The starting design was a 65-residue helical minibinder set against a phosphate ABC transporter substrate-binding protein from Undibacterium.

Target sequence: MKALCHLILCLGFWGCCHAAQADLVVIANPQSGIEKLSKDEVINLYMGRNRKLASGMNAMPLDMTAANTEKAKFYALLVNKNLPEINSYWARLMFSGQGSPPMQVESADEVMDIVSSNKAAIGYIERKKLDKRVRMIYDPTQ

Starting binder: MITKEDLAFFDLDHLRKLLDAYETGEADKYLEKVQGPMSPEEREFYEANKEYDIEALREYLEENQ

Modelled complex:
């Protein structure tokens, strides 16, 4: 009798722990001329493989500070790499003269302010912070 | 040349490990972890600037203690 009750109770508590994962989207300026980007296009911009938007403007990918949990989730979702691996990647490009990492910003409010006022800027934010000042151009859930 | 804005990409614990890797001769292992061996052009640039870059890193860490 005790073993049977144990098995039932162990199955009952598993369902709640994963609701806290950020639902991140990539955004751009509504006047950028960008409607949608593929995952590979977002990767190429954020990893410095492509420095330009399709319009010919120099891309300004925005990133969060290392203290922001969204940063770790973004790179895990985008390229399946942890922050130490992303750090090693950018350290290599910086110290070999191949590029500079994305501009660091401290909050989603700063991302929104910069993207809404700069046609070359691309950023990521939680979906719940999305509003009419910006356009969602990549949704990793689709 | 590495700038303070570039170094701000990393957290301080990461930069301390990177400096230690430079000072102990382990920098190649760190820098080649994700992308593999440096090309001859990458190697030439890296070696030519290494002393400046290490000093810039050391100064940044001192400023941000």

None of these binders was made or tested; all structures and outcomes were computed.

The binder lay along the target helix running from P84 to S96 and the loop after it. Binder F9 and F10 gathered around target W90, while binder I2, L18, Y22, F45, Y46 and D53 surrounded target F95. Target R92 formed a salt bridge with binder E42 and hydrogen bonds with the binder's backbone at L31, G36 and P37.

## Step 1: positions 18, 36 and 37

With L to M at position 18, G to S at 36 and P to E at 37, the binder was predicted to bind far less tightly. L18 had touched target F95, and the G36 and P37 backbone had held target R92. The variant had no reliable placement. Glycine and proline strongly shape loops, so their loss may have mattered, but the swaps could not be separated.

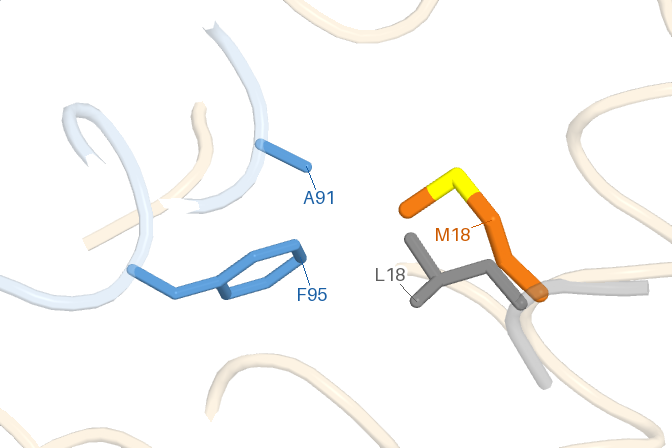
L to M at position 18, overlaid on the earlier pose, with the old side chain gray, the new one orange, and target A91 and F95 blue. Dashes in these pictures mark polar contacts in a single prediction; the text goes by what most predictions agree on, which may be fewer bonds.

## Step 2: positions 31, 42 and 53

The variant with L to I at position 31, E to V at 42 and D to E at 53 was a far weaker predicted binder than the start. The original residues had met target A91, R92 and F95. No convincing complex emerged. Valine cannot form a salt bridge, one possible cause among several.

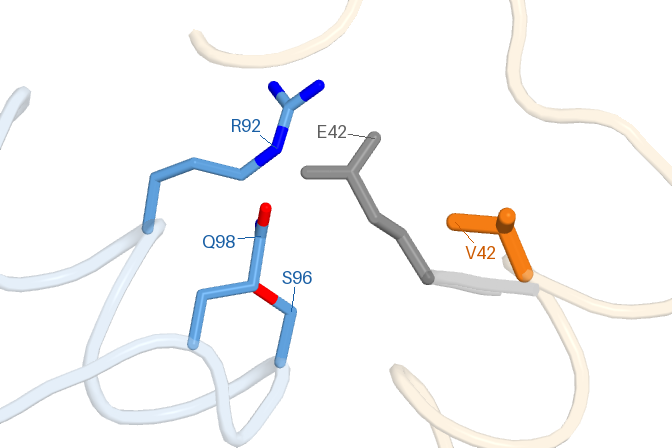
E to V at position 42, overlaid on the earlier pose beside target R92, S96 and Q98.

## Step 3: position 42

Swapping E to Y at position 42 gave greatly reduced predicted binding. E42 had paired with target R92 and hydrogen-bonded to target Q98. The new contacts were uncertain, but a bulky, neutral ring probably could not replace that negative charge.

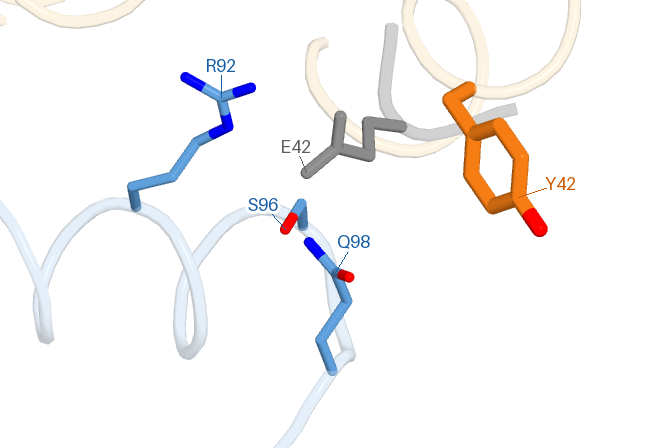
E to Y at position 42, overlaid on the earlier pose beside target R92, S96 and Q98.

## Step 4: position 22

With Y to L at position 22, the binder was expected to hold the target far less tightly. Y22 had helped enclose target F95, and the variant found no dependable fit. Leucine is hydrophobic but shorter, and may have left a gap beside that ring.

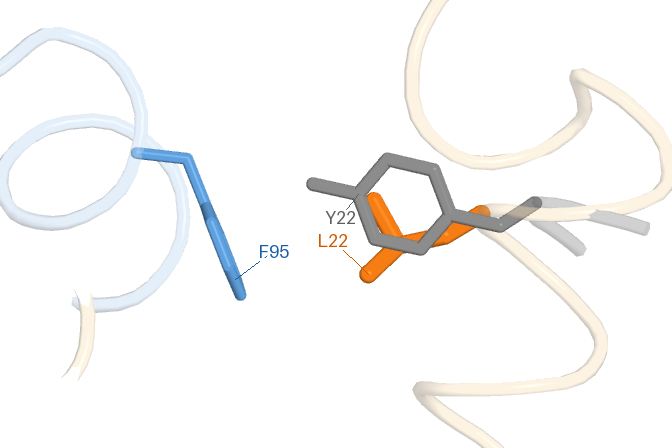
Y to L at position 22, overlaid on the earlier pose beside target F95.

## Step 5: position 7

The variant with L to V at position 7, set against the start, was a stronger predicted binder. Both side chains only grazed target M94, so the local contact did not explain the gain. Elsewhere, binder F9, D11 and L57 picked up target N87, A66 and F95, respectively, while binder F10 lost target W90. This became the best design so far.

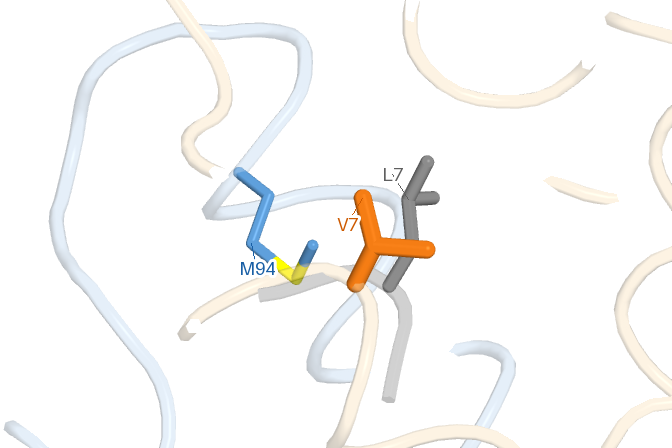
L to V at position 7, beside target M94.

## Step 6: positions 6, 30 and 42

The variant with D to N at position 6, Y to R at 30 and E to D at 42 showed sharply reduced predicted binding. D6 had hydrogen-bonded to target S100, and Y30 had rested on target S88 and A91. The variant could not be placed reliably. Aspartate kept the charge at position 42 but perhaps fell short of target R92, although either other swap could have been responsible.

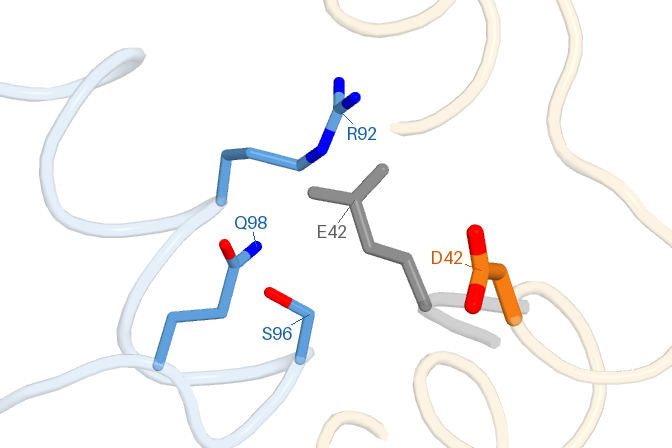
E to D at position 42, overlaid on the earlier pose beside target R92, S96 and Q98.

## Step 7: positions 6, 7 and 9

With D to M at position 6, V back to L at 7 and F to Y at 9, the binder was predicted to bind more tightly. M6 gave up a hydrogen bond to target S100 but still lay against it and target M94, a natural partner for a nonpolar chain. Y9 lost some packing, including target I86 and N87, but stayed on target W90 and P101. It added hydrogen bonds to target D63 and K71, plus one from its backbone to target Q104.

A hydroxyl can let a ring reach polar partners at the edge of a hydrophobic patch. That plausibly helped, though no swap was isolated. The variant became the best design so far.

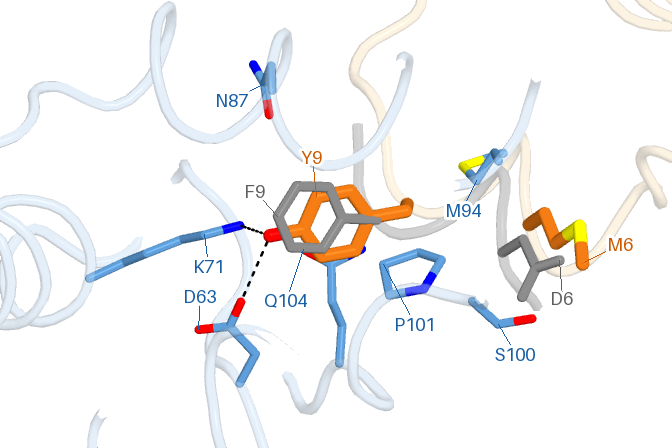
F to Y at position 9 and D to M at 6, with target residues including D63, K71, M94 and S100.

## Step 8: position 10

The variant with F to H at position 10 was a much weaker predicted binder than the best design so far. F10 had nestled among target N87, W90, A91 and M94. No trustworthy arrangement remained, suggesting that a smaller, polar ring suited this mostly nonpolar patch poorly.

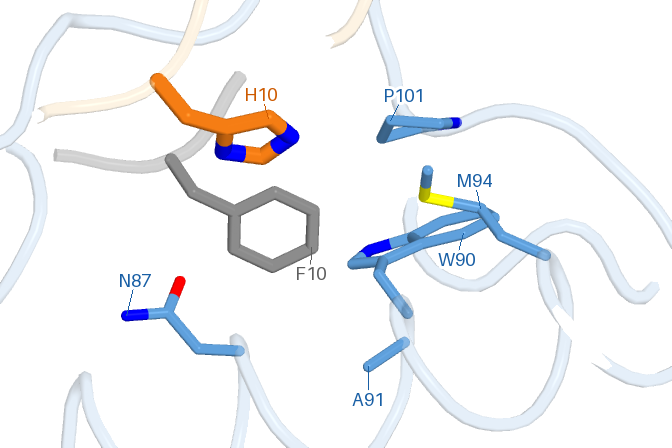
F to H at position 10, overlaid on the earlier pose near target N87, W90, A91 and M94.

## Step 9: positions 2, 10 and 11

Swapping I to A at position 2, F to M at 10 and D to Y at 11 greatly reduced computed binding. I2 had covered target M94 and F95, whereas D11 had no steady partner. The new placement was unresolved. Trimming I2 and removing the F10 ring may both have thinned the hydrophobic contact.

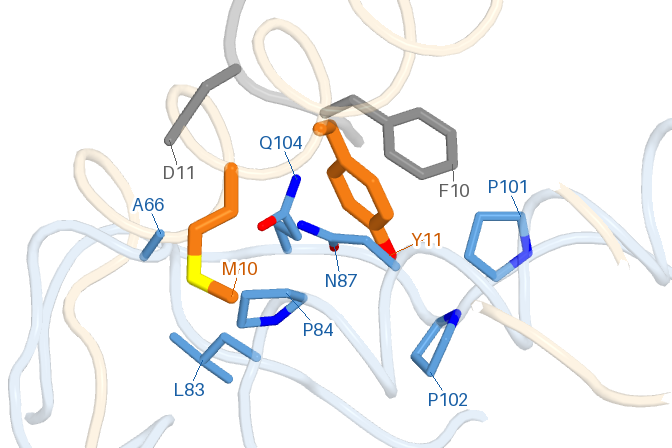
F to M at position 10 and D to Y at 11, overlaid on the earlier pose near target A66, N87 and P101.

## Step 10: position 37

With P to Q at position 37, the modelled binder held far less tightly. Q37 kept the backbone hydrogen bond to target R92. Farther away, binder Y9 lost its hydrogen bond to target K71 and binder Y30 left target S88, although binder L7 and L31 gained contacts. Proline's rigidity may have helped seat the whole binder.

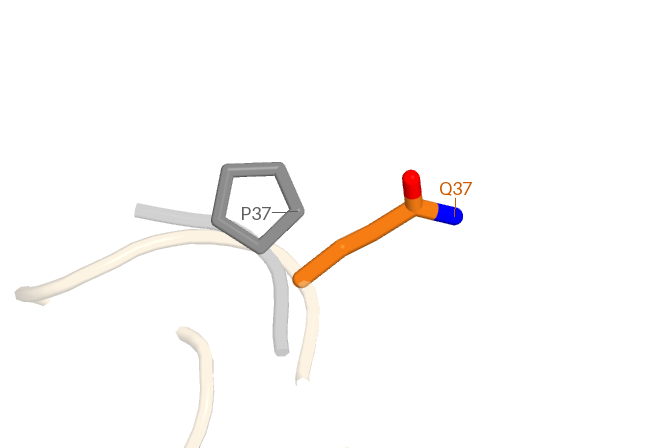
P to Q at position 37, with no target residue close enough to be drawn.

## Step 11: positions 9, 30 and 31

The variant with Y to R at position 9, Y to F at 30 and L to V at 31 was a far weaker predicted binder. Y9 had linked target D63 and K71, while Y30 and L31 had covered target A91. No clear binding mode emerged. Arginine may have been repelled by target K71, but its effect was not isolated.

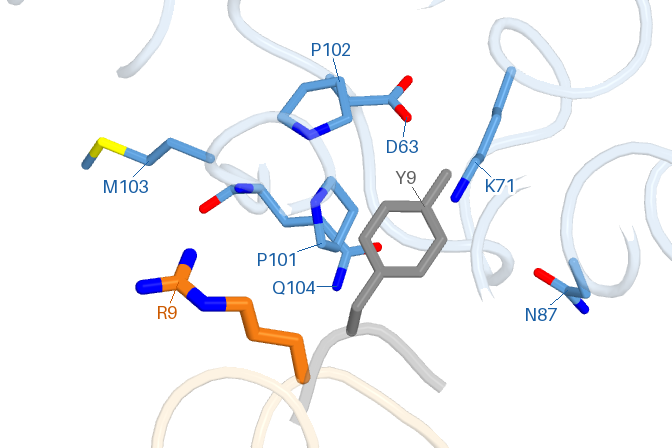
Y to R at position 9, overlaid on the earlier pose near target D63, K71 and Q104.

## Step 12: positions 10, 45 and 46

The variant with F to Y at position 10, F to M at 45 and Y to F at 46 showed much poorer predicted binding. F10 had met target W90, and F45 and Y46 had flanked target F95. These mild-looking swaps left no credible complex. Burying a hydroxyl at position 10 or losing the ring at 45 could each have contributed.

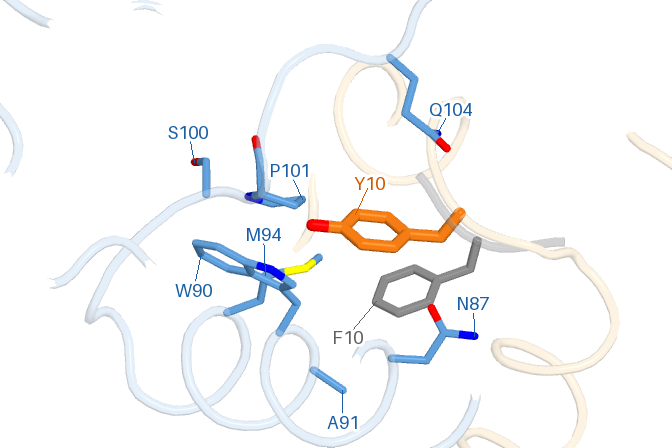
F to Y at position 10, overlaid on the earlier pose near target W90, A91 and M94.

## Step 13: position 30

With Y to H at position 30, the binder was predicted to bind much less tightly. Y30 had lain across target S88 and A91, and the variant's position was uncertain. Such small residues leave room on a helix surface, which histidine may have filled less well.

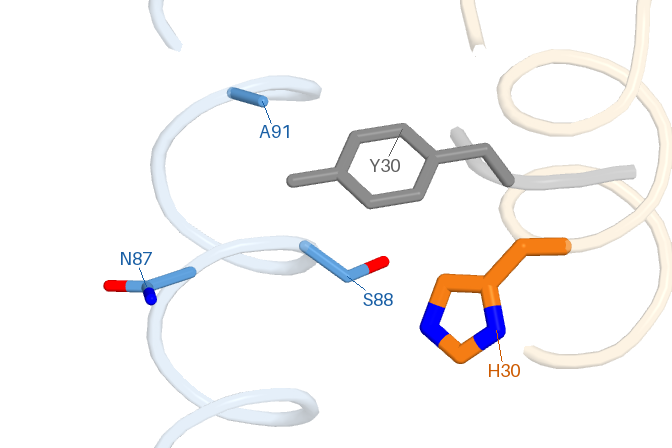
Y to H at position 30, overlaid on the earlier pose beside target N87, S88 and A91.

## Step 14: position 38

The variant with M to L at position 38, set against the best design so far, was a far weaker computed binder. L38 still touched target R92, and binder L57 gained target F95. However, binder Y9 and Y30 lost backbone hydrogen bonds to target Q104 and S88, respectively. Branched leucine may have shifted a fit that flexible methionine allowed.

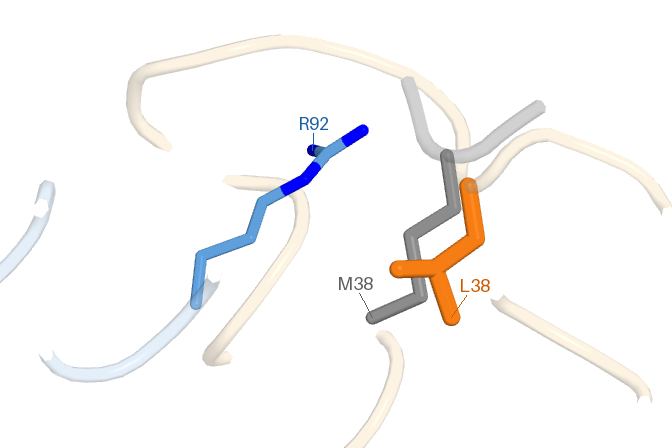
M to L at position 38, beside target R92.

## Step 15: positions 8, 9 and 42

Swapping A to I at position 8, Y to I at 9 and E to R at 42 sharply reduced predicted binding. The backbones of A8 and Y9 had bonded to target Q104. The variant had no dependable placement. It lacked the Y9 hydroxyl and put a positive charge where E42 had faced target R92, both plausible costs.

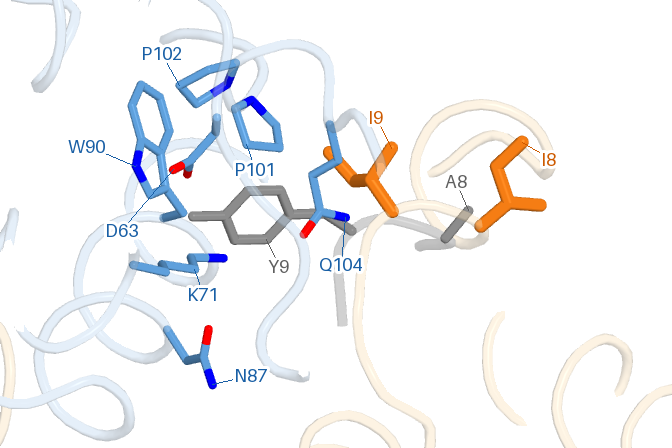
Y to I at position 9 and A to I at 8, overlaid on the earlier pose near target D63, K71, W90 and Q104.

## Step 16: position 14

With H to V at position 14, the binder was predicted to bind more tightly. Both residues rested against target N87, and nothing changed elsewhere, so the contacts did not explain the gain. Histidine's initial hydrogen bond to that residue had already gone, and a compact nonpolar side chain was perhaps easier to bury. V14 was carried forward.

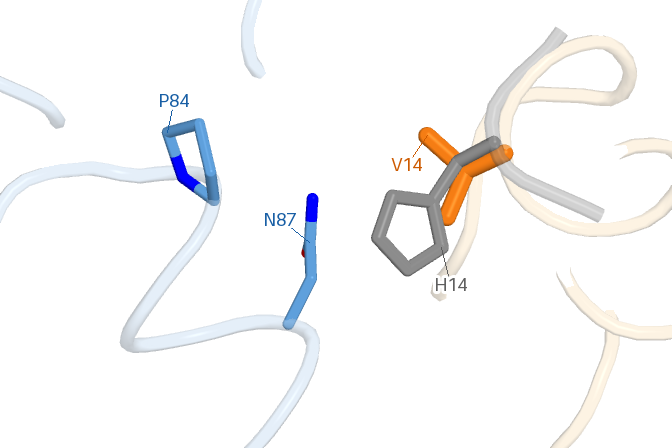
H to V at position 14, beside target P84 and N87.

## Step 17: position 53

The variant with D to E at position 53 was a much weaker predicted binder. D53 had bordered target F95, and the variant could not be seated convincingly. With charge unchanged, the extra length was the likely problem. This swap might also have contributed in step 2.

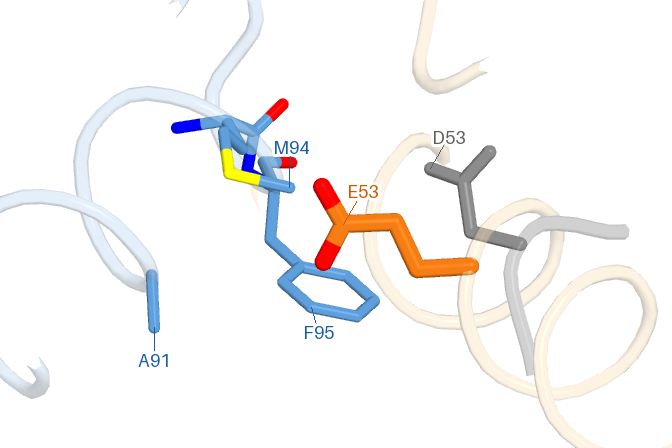
D to E at position 53, overlaid on the earlier pose beside target A91, M94 and F95.

## Step 18: position 10

The variant with F to A at position 10 showed greatly reduced predicted binding. Alanine only brushed target N87 and no longer reached target W90, A91 or M94. Binder Y9 also lost hydrogen bonds to target K71 and Q104, suggesting that the F10 ring both filled the patch and steadied its neighbor.

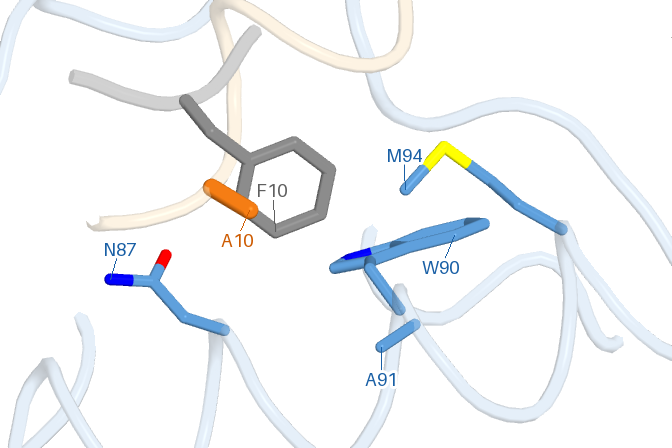
F to A at position 10, with target N87, W90, A91 and M94.

## Step 19: position 45

With F to Y at position 45, the binder was predicted to bind about as tightly. Either ring lay against target F95, S96 and G97, and the hydroxyl made no new bond to the target. The swap was not kept.

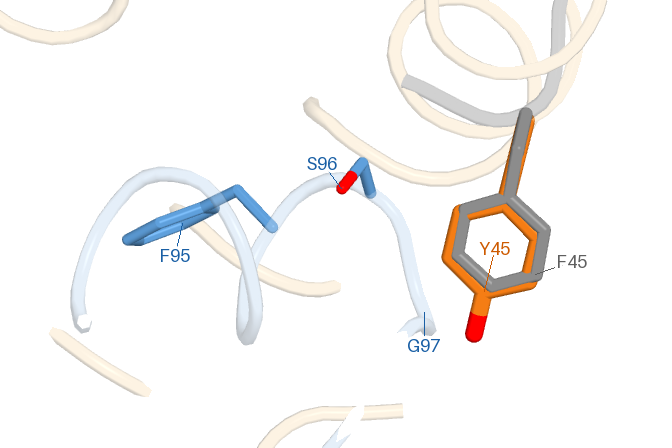
F to Y at position 45, beside target F95, S96 and G97.

## The resulting design

The best design overall came from step 16 and was predicted to bind far better than the start. It carried D to M at position 6, F to Y at 9 and H to V at 14.

Final binder: MITKEMLAYFDLDVLRKLLDAYETGEADKYLEKVQGPMSPEEREFYEANKEYDIEALREYLEENQ

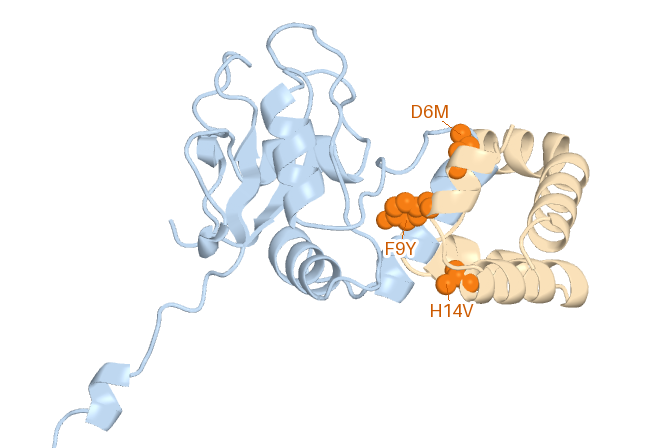
The final complex, with the target pale blue, the binder pale orange and side chains that differ from the start as orange spheres.

## What this target wanted

The predictions favored a binder that covered target W90 and M94, enclosed target F95 and held target R92. At the first patch, they favored phenylalanine at binder position 10 and, as a pair, methionine at 6 and a tyrosine at 9 that reached target D63 and K71. Nearby on the target helix, compact valine suited binder position 14 and tyrosine suited 30.

Around target F95, the favored binder kept tyrosine at 22, short aspartate at 53 and either phenylalanine or tyrosine at 45. For target R92, it kept glutamate at 42, flexible methionine at 38 and a glycine-proline loop offering backbone hydrogen bonds.

The predictions argued against shrinking the rings at binder positions 10, 22 and 30, or replacing E42 or P37. They also warned against assuming that similar side chains were interchangeable, since leucine at 38 and glutamate at 53 each carried a large predicted cost.